Researcher: A proline sits within a helical stretch of this site on 4a-hydroxytetrahydrobiopterin dehydratase from Smittium culicis. The target sequence is MNKLLSIELRTSKVVPLIDRGWTLMRDRDALKKKFEFSDFVDAFSFMTKIAFKAEKLNHHPEWFNVYNTVDITLSSHDANGLSINDVNLAEFIDSVYDSNYSKKS

The starting minibinder, 92 residues long, is DEEEEKEEKALDFIRAIQEDIVSEIRKALKEAFSNISEKEERKLISEIVEELVKEGFVEELKEKGIETEEDAKEIFRKFLKKLIKKLKKRRR

Here is the predicted structure of the unmutated complex.
Amino acid sequence: MNKLLSIELRTSKVVPLIDRGWTLMRDRDALKKKFEFSDFVDAFSFMTKIAFKAEKLNHHPEWFNVYNTVDITLSSHDANGLSINDVNLAEFIDSVYDSNYSKKS
Amino acid sequence: DEEEEKEEKALDFIRAIQEDIVSEIRKALKEAFSNISEKEERKLISEIVEELVKEGFVEELKEKGIETEEDAKEIFRKFLKKLIKKLKKRRR
């Protein structure tokens, strides 16, 4: 069920995430991204929106919050690396950020 | 088993070069198209990598005797060059 990403999906799905600011960890098959907000309430509400989705997927991020920053790491223990669930959650996280918290040009 | 070994090897090379792939696509787009917005660039990067897969990039990685990361990048550059030409013909 939760399989390591195929080469095709890794090529087509992870490259665009890297372009959006996700970092591929070298010593662990995982994606990391740091998000910054105007205050703690925005950071917490962001985490809350993600928590609902994570629970529906039964797939949860590793994350660290200090004040207005949220540092998110995604990987799948049962796949021993990145799975499609990590990609789906990363895309959802980016969409939440862009829709509610991103800066306008 | 030989097919699984090819898959694992190709996966290892993709994992090793993914950041370089992003930077090379960005560079190629900026050289090919002036004044491209960041939003347009992200959309084109997504389209390019989807098309790479459709055009057989992964199959070529598996079937060629790839020994180095540079070998994998050369295959990538071959496909990227063709895709950029196609994009230029579409007026974008």

How do they meet?

Modeller: Three binder helices gather around the target's stretch from Ile7 to Arg20, which includes that proline, Pro16. Every structure and outcome here is a computed prediction, untested at the bench. Each candidate is compared with its parent, the best design so far.

Researcher: What does lysine in place of the binder's Val53 do?

Modeller: The modelled interaction gets much weaker. Val53, on helix 2, rests against target Glu8 and Thr11, and with lysine no reliable complex emerges. A long, charged chain probably fits poorly here, despite the nearby acid.

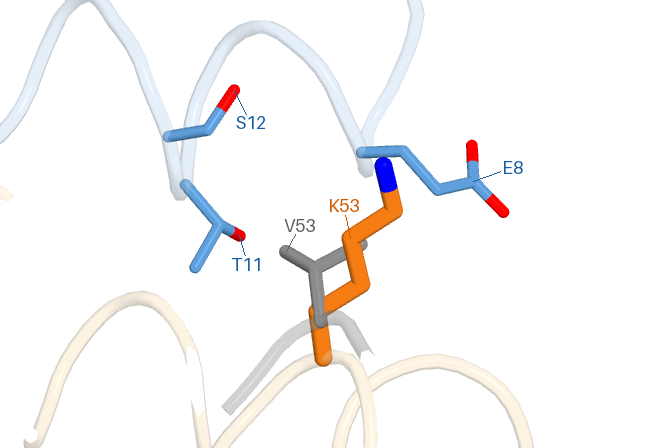
Lysine (orange) in place of Val53 (gray), with target Glu8, Thr11 and Ser12 (blue). Here and below, any dashes link polar atoms that lie close in one sampled model; a bond that most other predictions lack is treated as absent in the text.

Researcher: And glutamine in place of Lys62, on helix 3?

Modeller: That weakens the predicted interaction. Lysine grazes target Ile7 and Glu8, glutamine only Ile7, and some helix 1 packing disappears. A positive charge near Glu8 may be useful.

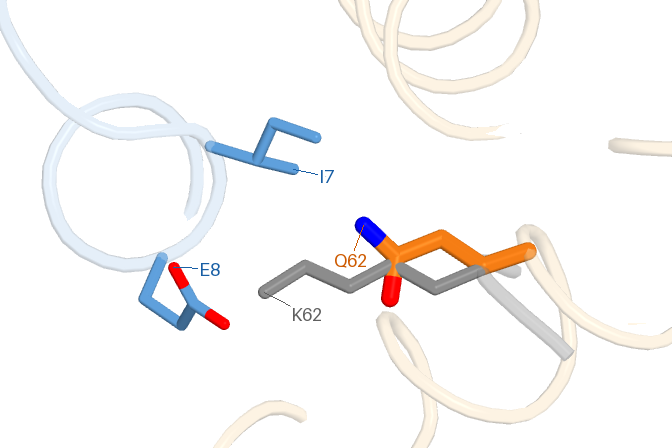
Glutamine in place of Lys62, with target Ile7 and Glu8.

Researcher: What about alanine in place of Ile14 and leucine in place of Gln18?

Modeller: Predicted binding is weaker. On helix 1, position 14 keeps target Ile7 but loses Arg10, while leucine cannot make glutamine's hydrogen bond to the Arg10 backbone. Either replacement could be responsible.

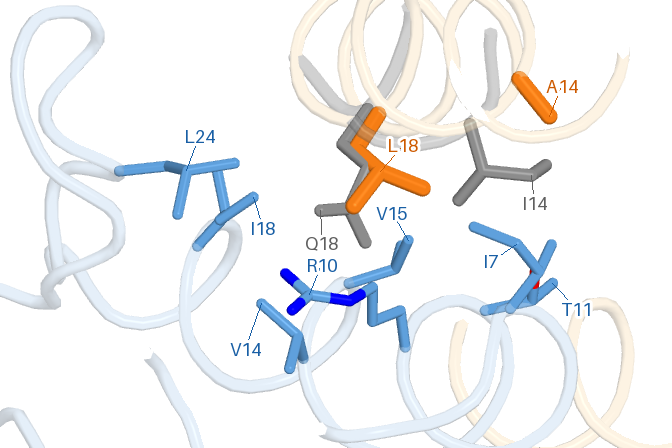
Leucine in place of Gln18 and alanine in place of Ile14, with target Ile7, Arg10 and Val15.

Researcher: Serine in place of Asp1, with alanine in place of Val49?

Modeller: The modelled interaction gets stronger, and this candidate becomes the parent. Neither residue at position 1 holds a target contact. Ala49 keeps valine's partners, target Ser12, Val15 and Pro16, while binder Leu52 now reaches target Thr11 and binder Glu19 hydrogen-bonds to the target's Leu24 backbone. A smaller side chain may let helix 2 settle closer, though its effect is not isolated.

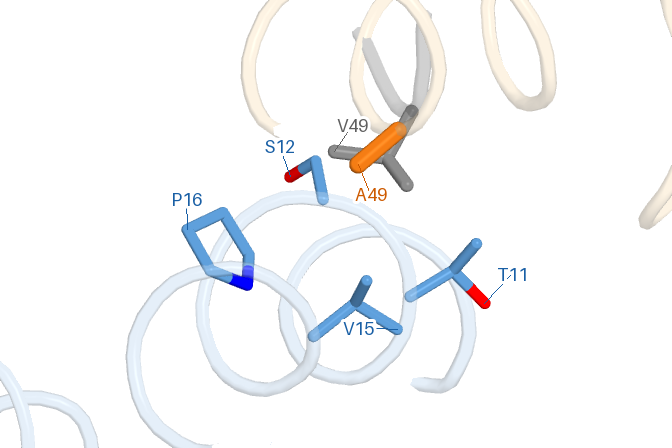
Alanine in place of Val49, with target Ser12, Val15 and Pro16.

Researcher: How does valine in place of Ile45 fare?

Modeller: It strengthens the modelled interaction and is carried forward. Both residues lean on target Asp19 from helix 2, so the contacts leave the gain unexplained.

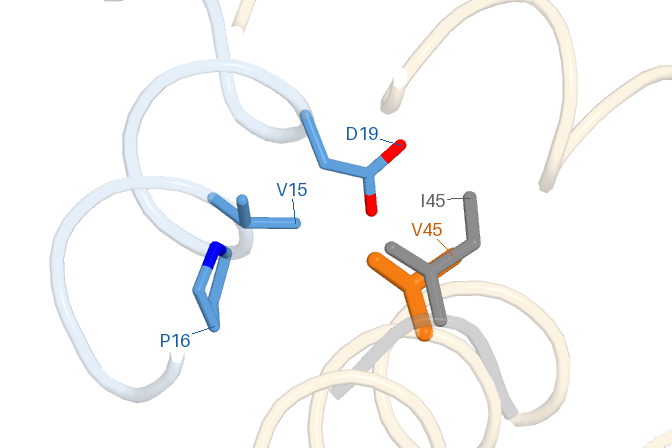
Valine in place of Ile45, with target Val15, Pro16 and Asp19.

Researcher: Take valine in place of Ile25, aspartate in place of Glu41 and glutamate in place of Ala49.

Modeller: Predicted binding becomes far weaker, with no dependable arrangement. In the parent, Ile25 skims target Val15 and Glu41 lies near target Asp19. I suspect the charge crowded against target Val15 and Pro16 at position 49, but cannot separate the three.

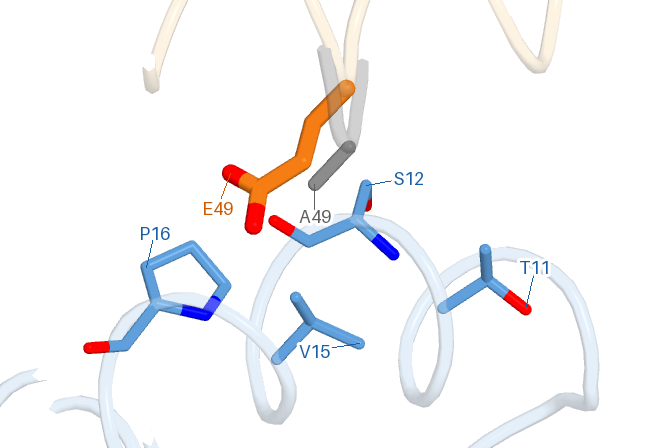
Glutamate in place of Ala49, overlaid on the parent's pose, with target Ser12, Val15 and Pro16.

Researcher: Tryptophan in place of Glu7?

Modeller: The modelled interaction weakens. This helix 1 position touches target Ile7 either way, so the large ring finds no new partner. The contacts offer no clear cause.

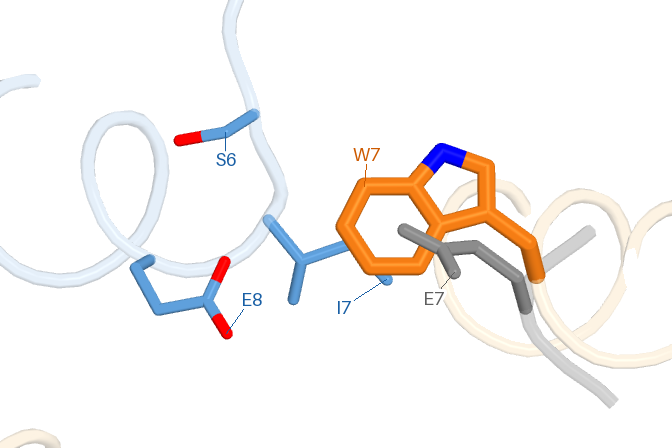
Tryptophan in place of Glu7, with target Ser6, Ile7 and Glu8.

Researcher: What of leucine in place of Glu7, glutamate in place of Arg26 and histidine in place of Ala49?

Modeller: A much weaker interaction is predicted, and the binder's placement becomes uncertain. Binder Arg26 had a salt bridge and a backbone hydrogen bond with target Asp19, which glutamate would probably repel. Histidine may also be too bulky beside target Pro16.

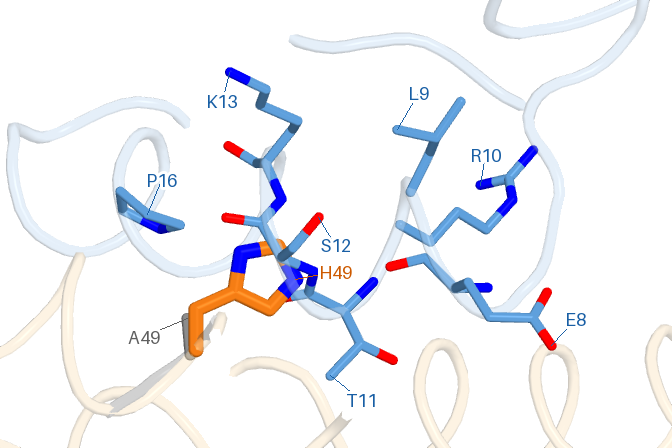
Histidine in place of Ala49, overlaid on the parent's pose, with target Ser12 and Pro16.

Researcher: Isoleucine in place of Arg15 and histidine in place of Arg42?

Modeller: Predicted strength is about the same, so the parent stays. On helix 1, Ile15 loses the salt bridge to target Asp29 but removes a like charge beside target Arg10. On helix 2, His42 trades a bridge to target Asp98 for a hydrogen bond to Asp19. Gains and losses may cancel.

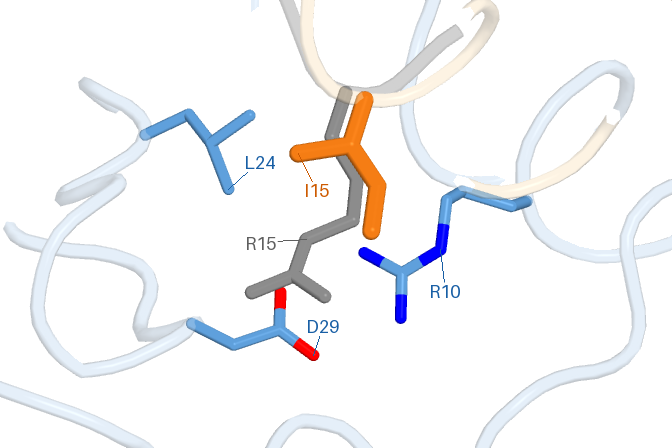
Isoleucine in place of Arg15, with target Arg10, Leu24 and Asp29.

Researcher: And glutamate in place of Leu11, histidine in place of Arg15 and asparagine in place of Gln18?

Modeller: Together they weaken the modelled interaction. All three helix 1 positions lose touch with target Arg10, and the bridge to target Asp29 goes too, which plausibly loosens this edge.

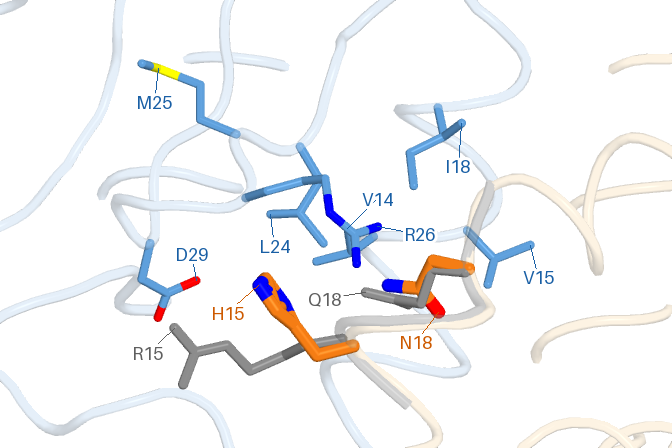
Histidine in place of Arg15 and asparagine in place of Gln18, with target Ile18, Leu24 and Asp29.

Researcher: Glutamate in place of Lys27?

Modeller: The modelled interaction holds level, and the replacement is not kept. Neither side chain engages the target steadily from this helix 1 position, which probably makes the charge reversal harmless.

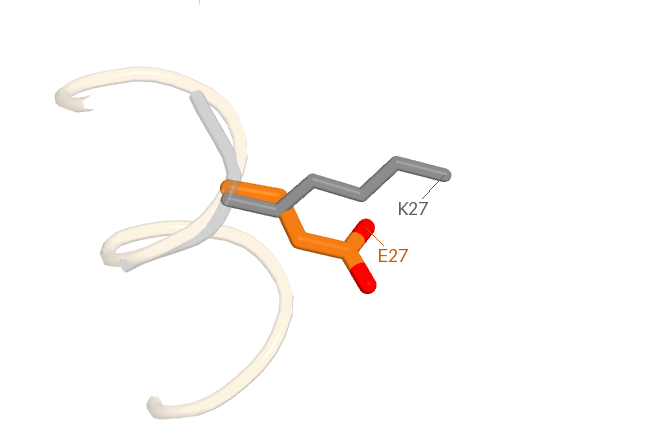
Glutamate in place of Lys27, with no target residue near enough to draw.

Researcher: What happens with isoleucine in place of Arg42?

Modeller: The predicted interaction gets far weaker, leaving no trustworthy complex. Arginine lay along target Arg20 and paired with Asp98. Since histidine is tolerated without that pairing, the position may need polarity or a different shape from isoleucine's.

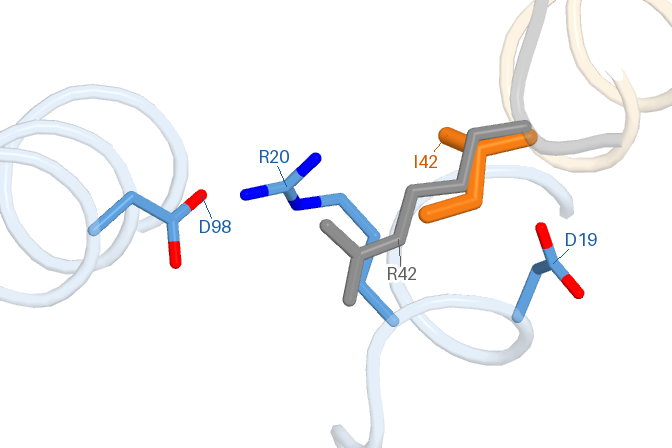
Isoleucine in place of Arg42, overlaid on the parent's pose, with target Asp19, Arg20 and Asp98.

Researcher: Leucine in place of Glu41, with lysine in place of Leu52?

Modeller: Modelled binding is much weaker. Leu41 finds no lasting partner, and although Lys52 hydrogen-bonds to the target's Thr11 backbone, binder Arg15 loses its bridge to target Asp29 and binder Ile21 leaves target Val15. These helix 2 replacements may displace helix 1.

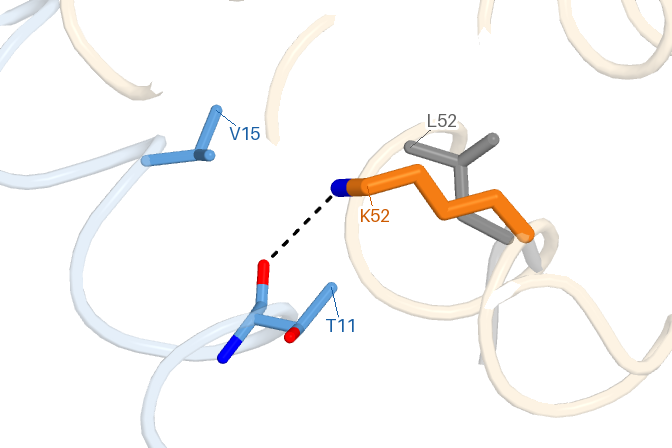
Lysine in place of Leu52, with target Thr11 and Val15.

Researcher: Consider glycine in place of Ala16 and isoleucine in place of both Val22 and Leu52.

Modeller: The computed interaction weakens sharply. Ile22 retains target Val15, Ile18 and Asp19, but Ile52 loses target Thr11. Gly16 gives up a faint contact with the target's Arg26 and may destabilize helix 1. No single cause stands out.

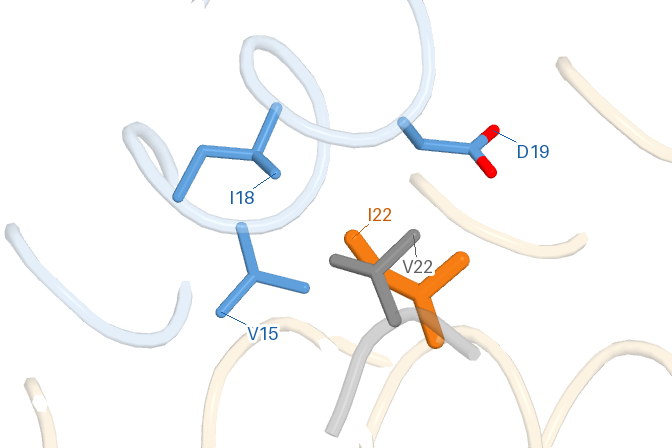
Isoleucine in place of Val22, with target Val15, Ile18 and Asp19.

Researcher: Lysine in place of Glu19, threonine in place of Ser46 and tyrosine in place of Val58?

Modeller: This candidate's modelled interaction is far weaker, without a credible docking. In the parent, Glu19 meets target Ile18 and Leu24, Ser46 meets target Pro16, and Val58 meets target Ile7 and Glu8. Charge reversal or tyrosine's bulk could each disturb that fit.

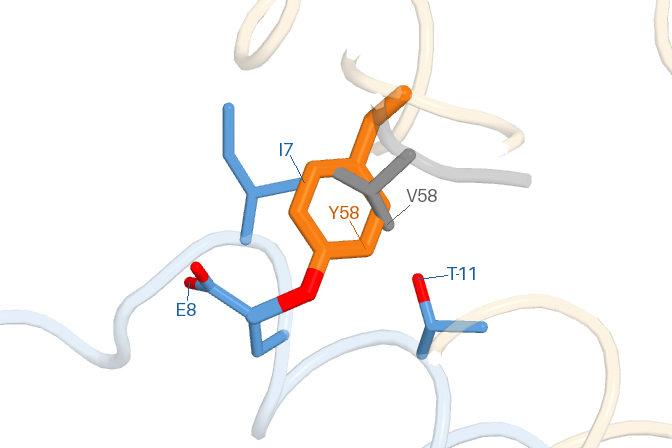
Tyrosine in place of Val58, with target Ile7, Glu8 and Thr11.

Researcher: How about tyrosine in place of Arg15, glutamate in place of Arg42 and glycine in place of Leu52?

Modeller: The prediction is a weaker interaction. Tyr15 hydrogen-bonds to target Arg10 and Asp29, and Glu42 forms a salt bridge with target Arg20. However, Gly52 loses target Thr11, and binder Glu19 loses target Ile18 and Leu24. The new polar contacts apparently do not compensate.

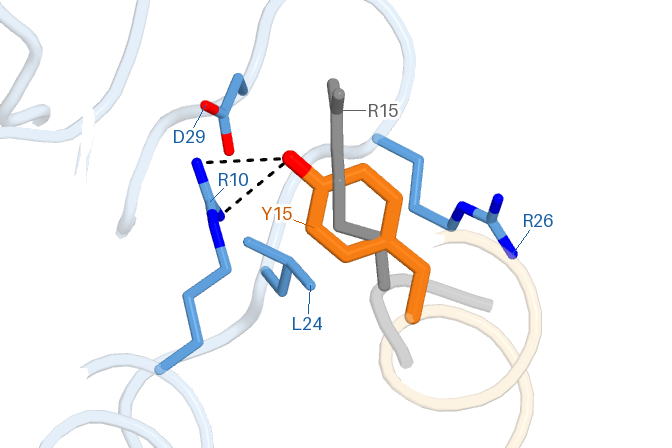
Tyrosine in place of Arg15, with target Arg10, Leu24, Arg26 and Asp29.

Researcher: Lysine in place of Arg15 and alanine in place of Ser46?

Modeller: Modelled strength is essentially unchanged, and the parent remains. Lys15 still touches target Arg10 and Asp29 without the salt bridge, suggesting that bridge is dispensable. Ala46 meets target Pro16 as serine does.

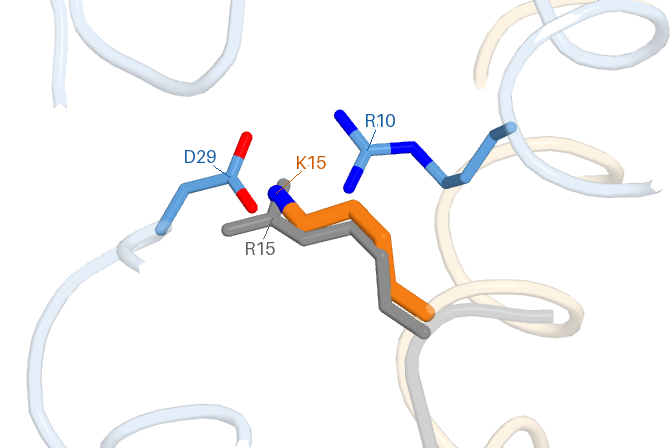
Lysine in place of Arg15, with target Arg10 and Asp29.

Researcher: And serine in place of Gln18, histidine in place of Arg42 and lysine in place of Ser46?

Modeller: The modelled interaction grows stronger, and all three are kept. Ser18 gives up the hydrogen bond to the target's Arg10 backbone and only brushes the surface. His42 hydrogen-bonds to target Asp19 and may ease repulsion from Arg20. Lys46 lies against target Pro16, and binder Ile14 regains target Ile7. The credit belongs to the combination.

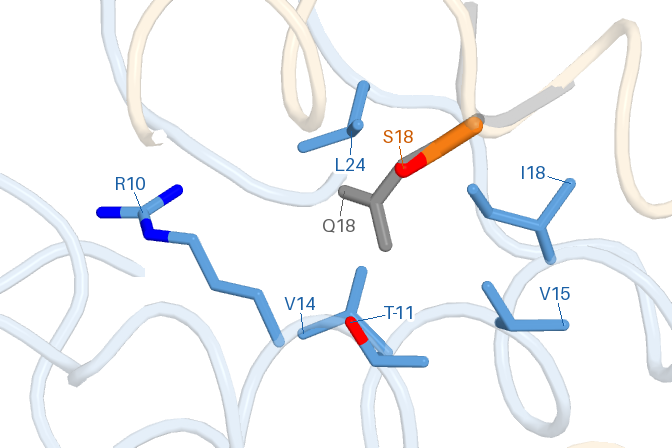
Serine in place of Gln18, with target Arg10, Val15, Ile18 and Leu24.

Researcher: Which design comes out best overall?

Modeller: That one, with a predicted interaction far stronger than the starting design's. It carries Ser1, Ser18, His42, Val45, Lys46 and Ala49: SEEEEKEEKALDFIRAISEDIVSEIRKALKEAFSNISEKEEHKLVKEIAEELVKEGFVEELKEKGIETEEDAKEIFRKFLKKLIKKLKKRRR

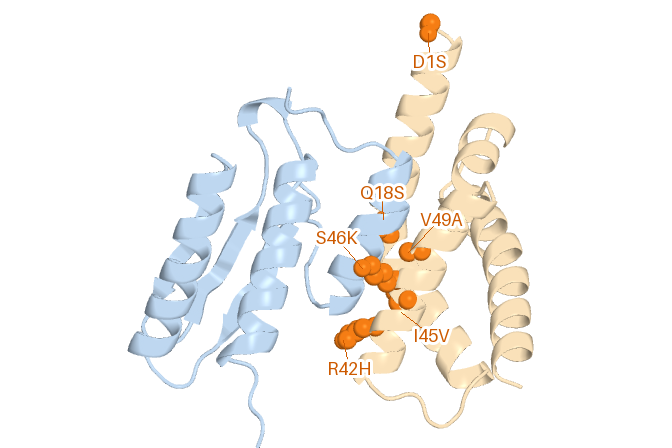
The final complex, with the target pale blue, the binder pale orange and side chains that differ from the start as orange spheres.

Researcher: So what does this target want from a binder?

Modeller: The predictions favor compact nonpolar side chains along its helical stretch. Binder Leu11, Ile14 and Val58 cover target Ile7, binder Leu52, Val53 and Phe57 cover target Thr11, and binder Ile21 and Val22 cover target Val15. Small residues suit helix 2, with alanine at 49 beside target Pro16 and valine at 45. Around target Asp19 they favor polar partners, binder Arg26 and His42, while binder Lys62 pairs with target Glu8. Binder positions 15 and 27 appear more forgiving.

They disfavor lysine at 53, isoleucine at 42, glutamine at 62 and tryptophan at 7. Larger residues at 49, an acid at 26 and loss of Leu52 also look worth avoiding, though that evidence comes only from combined replacements.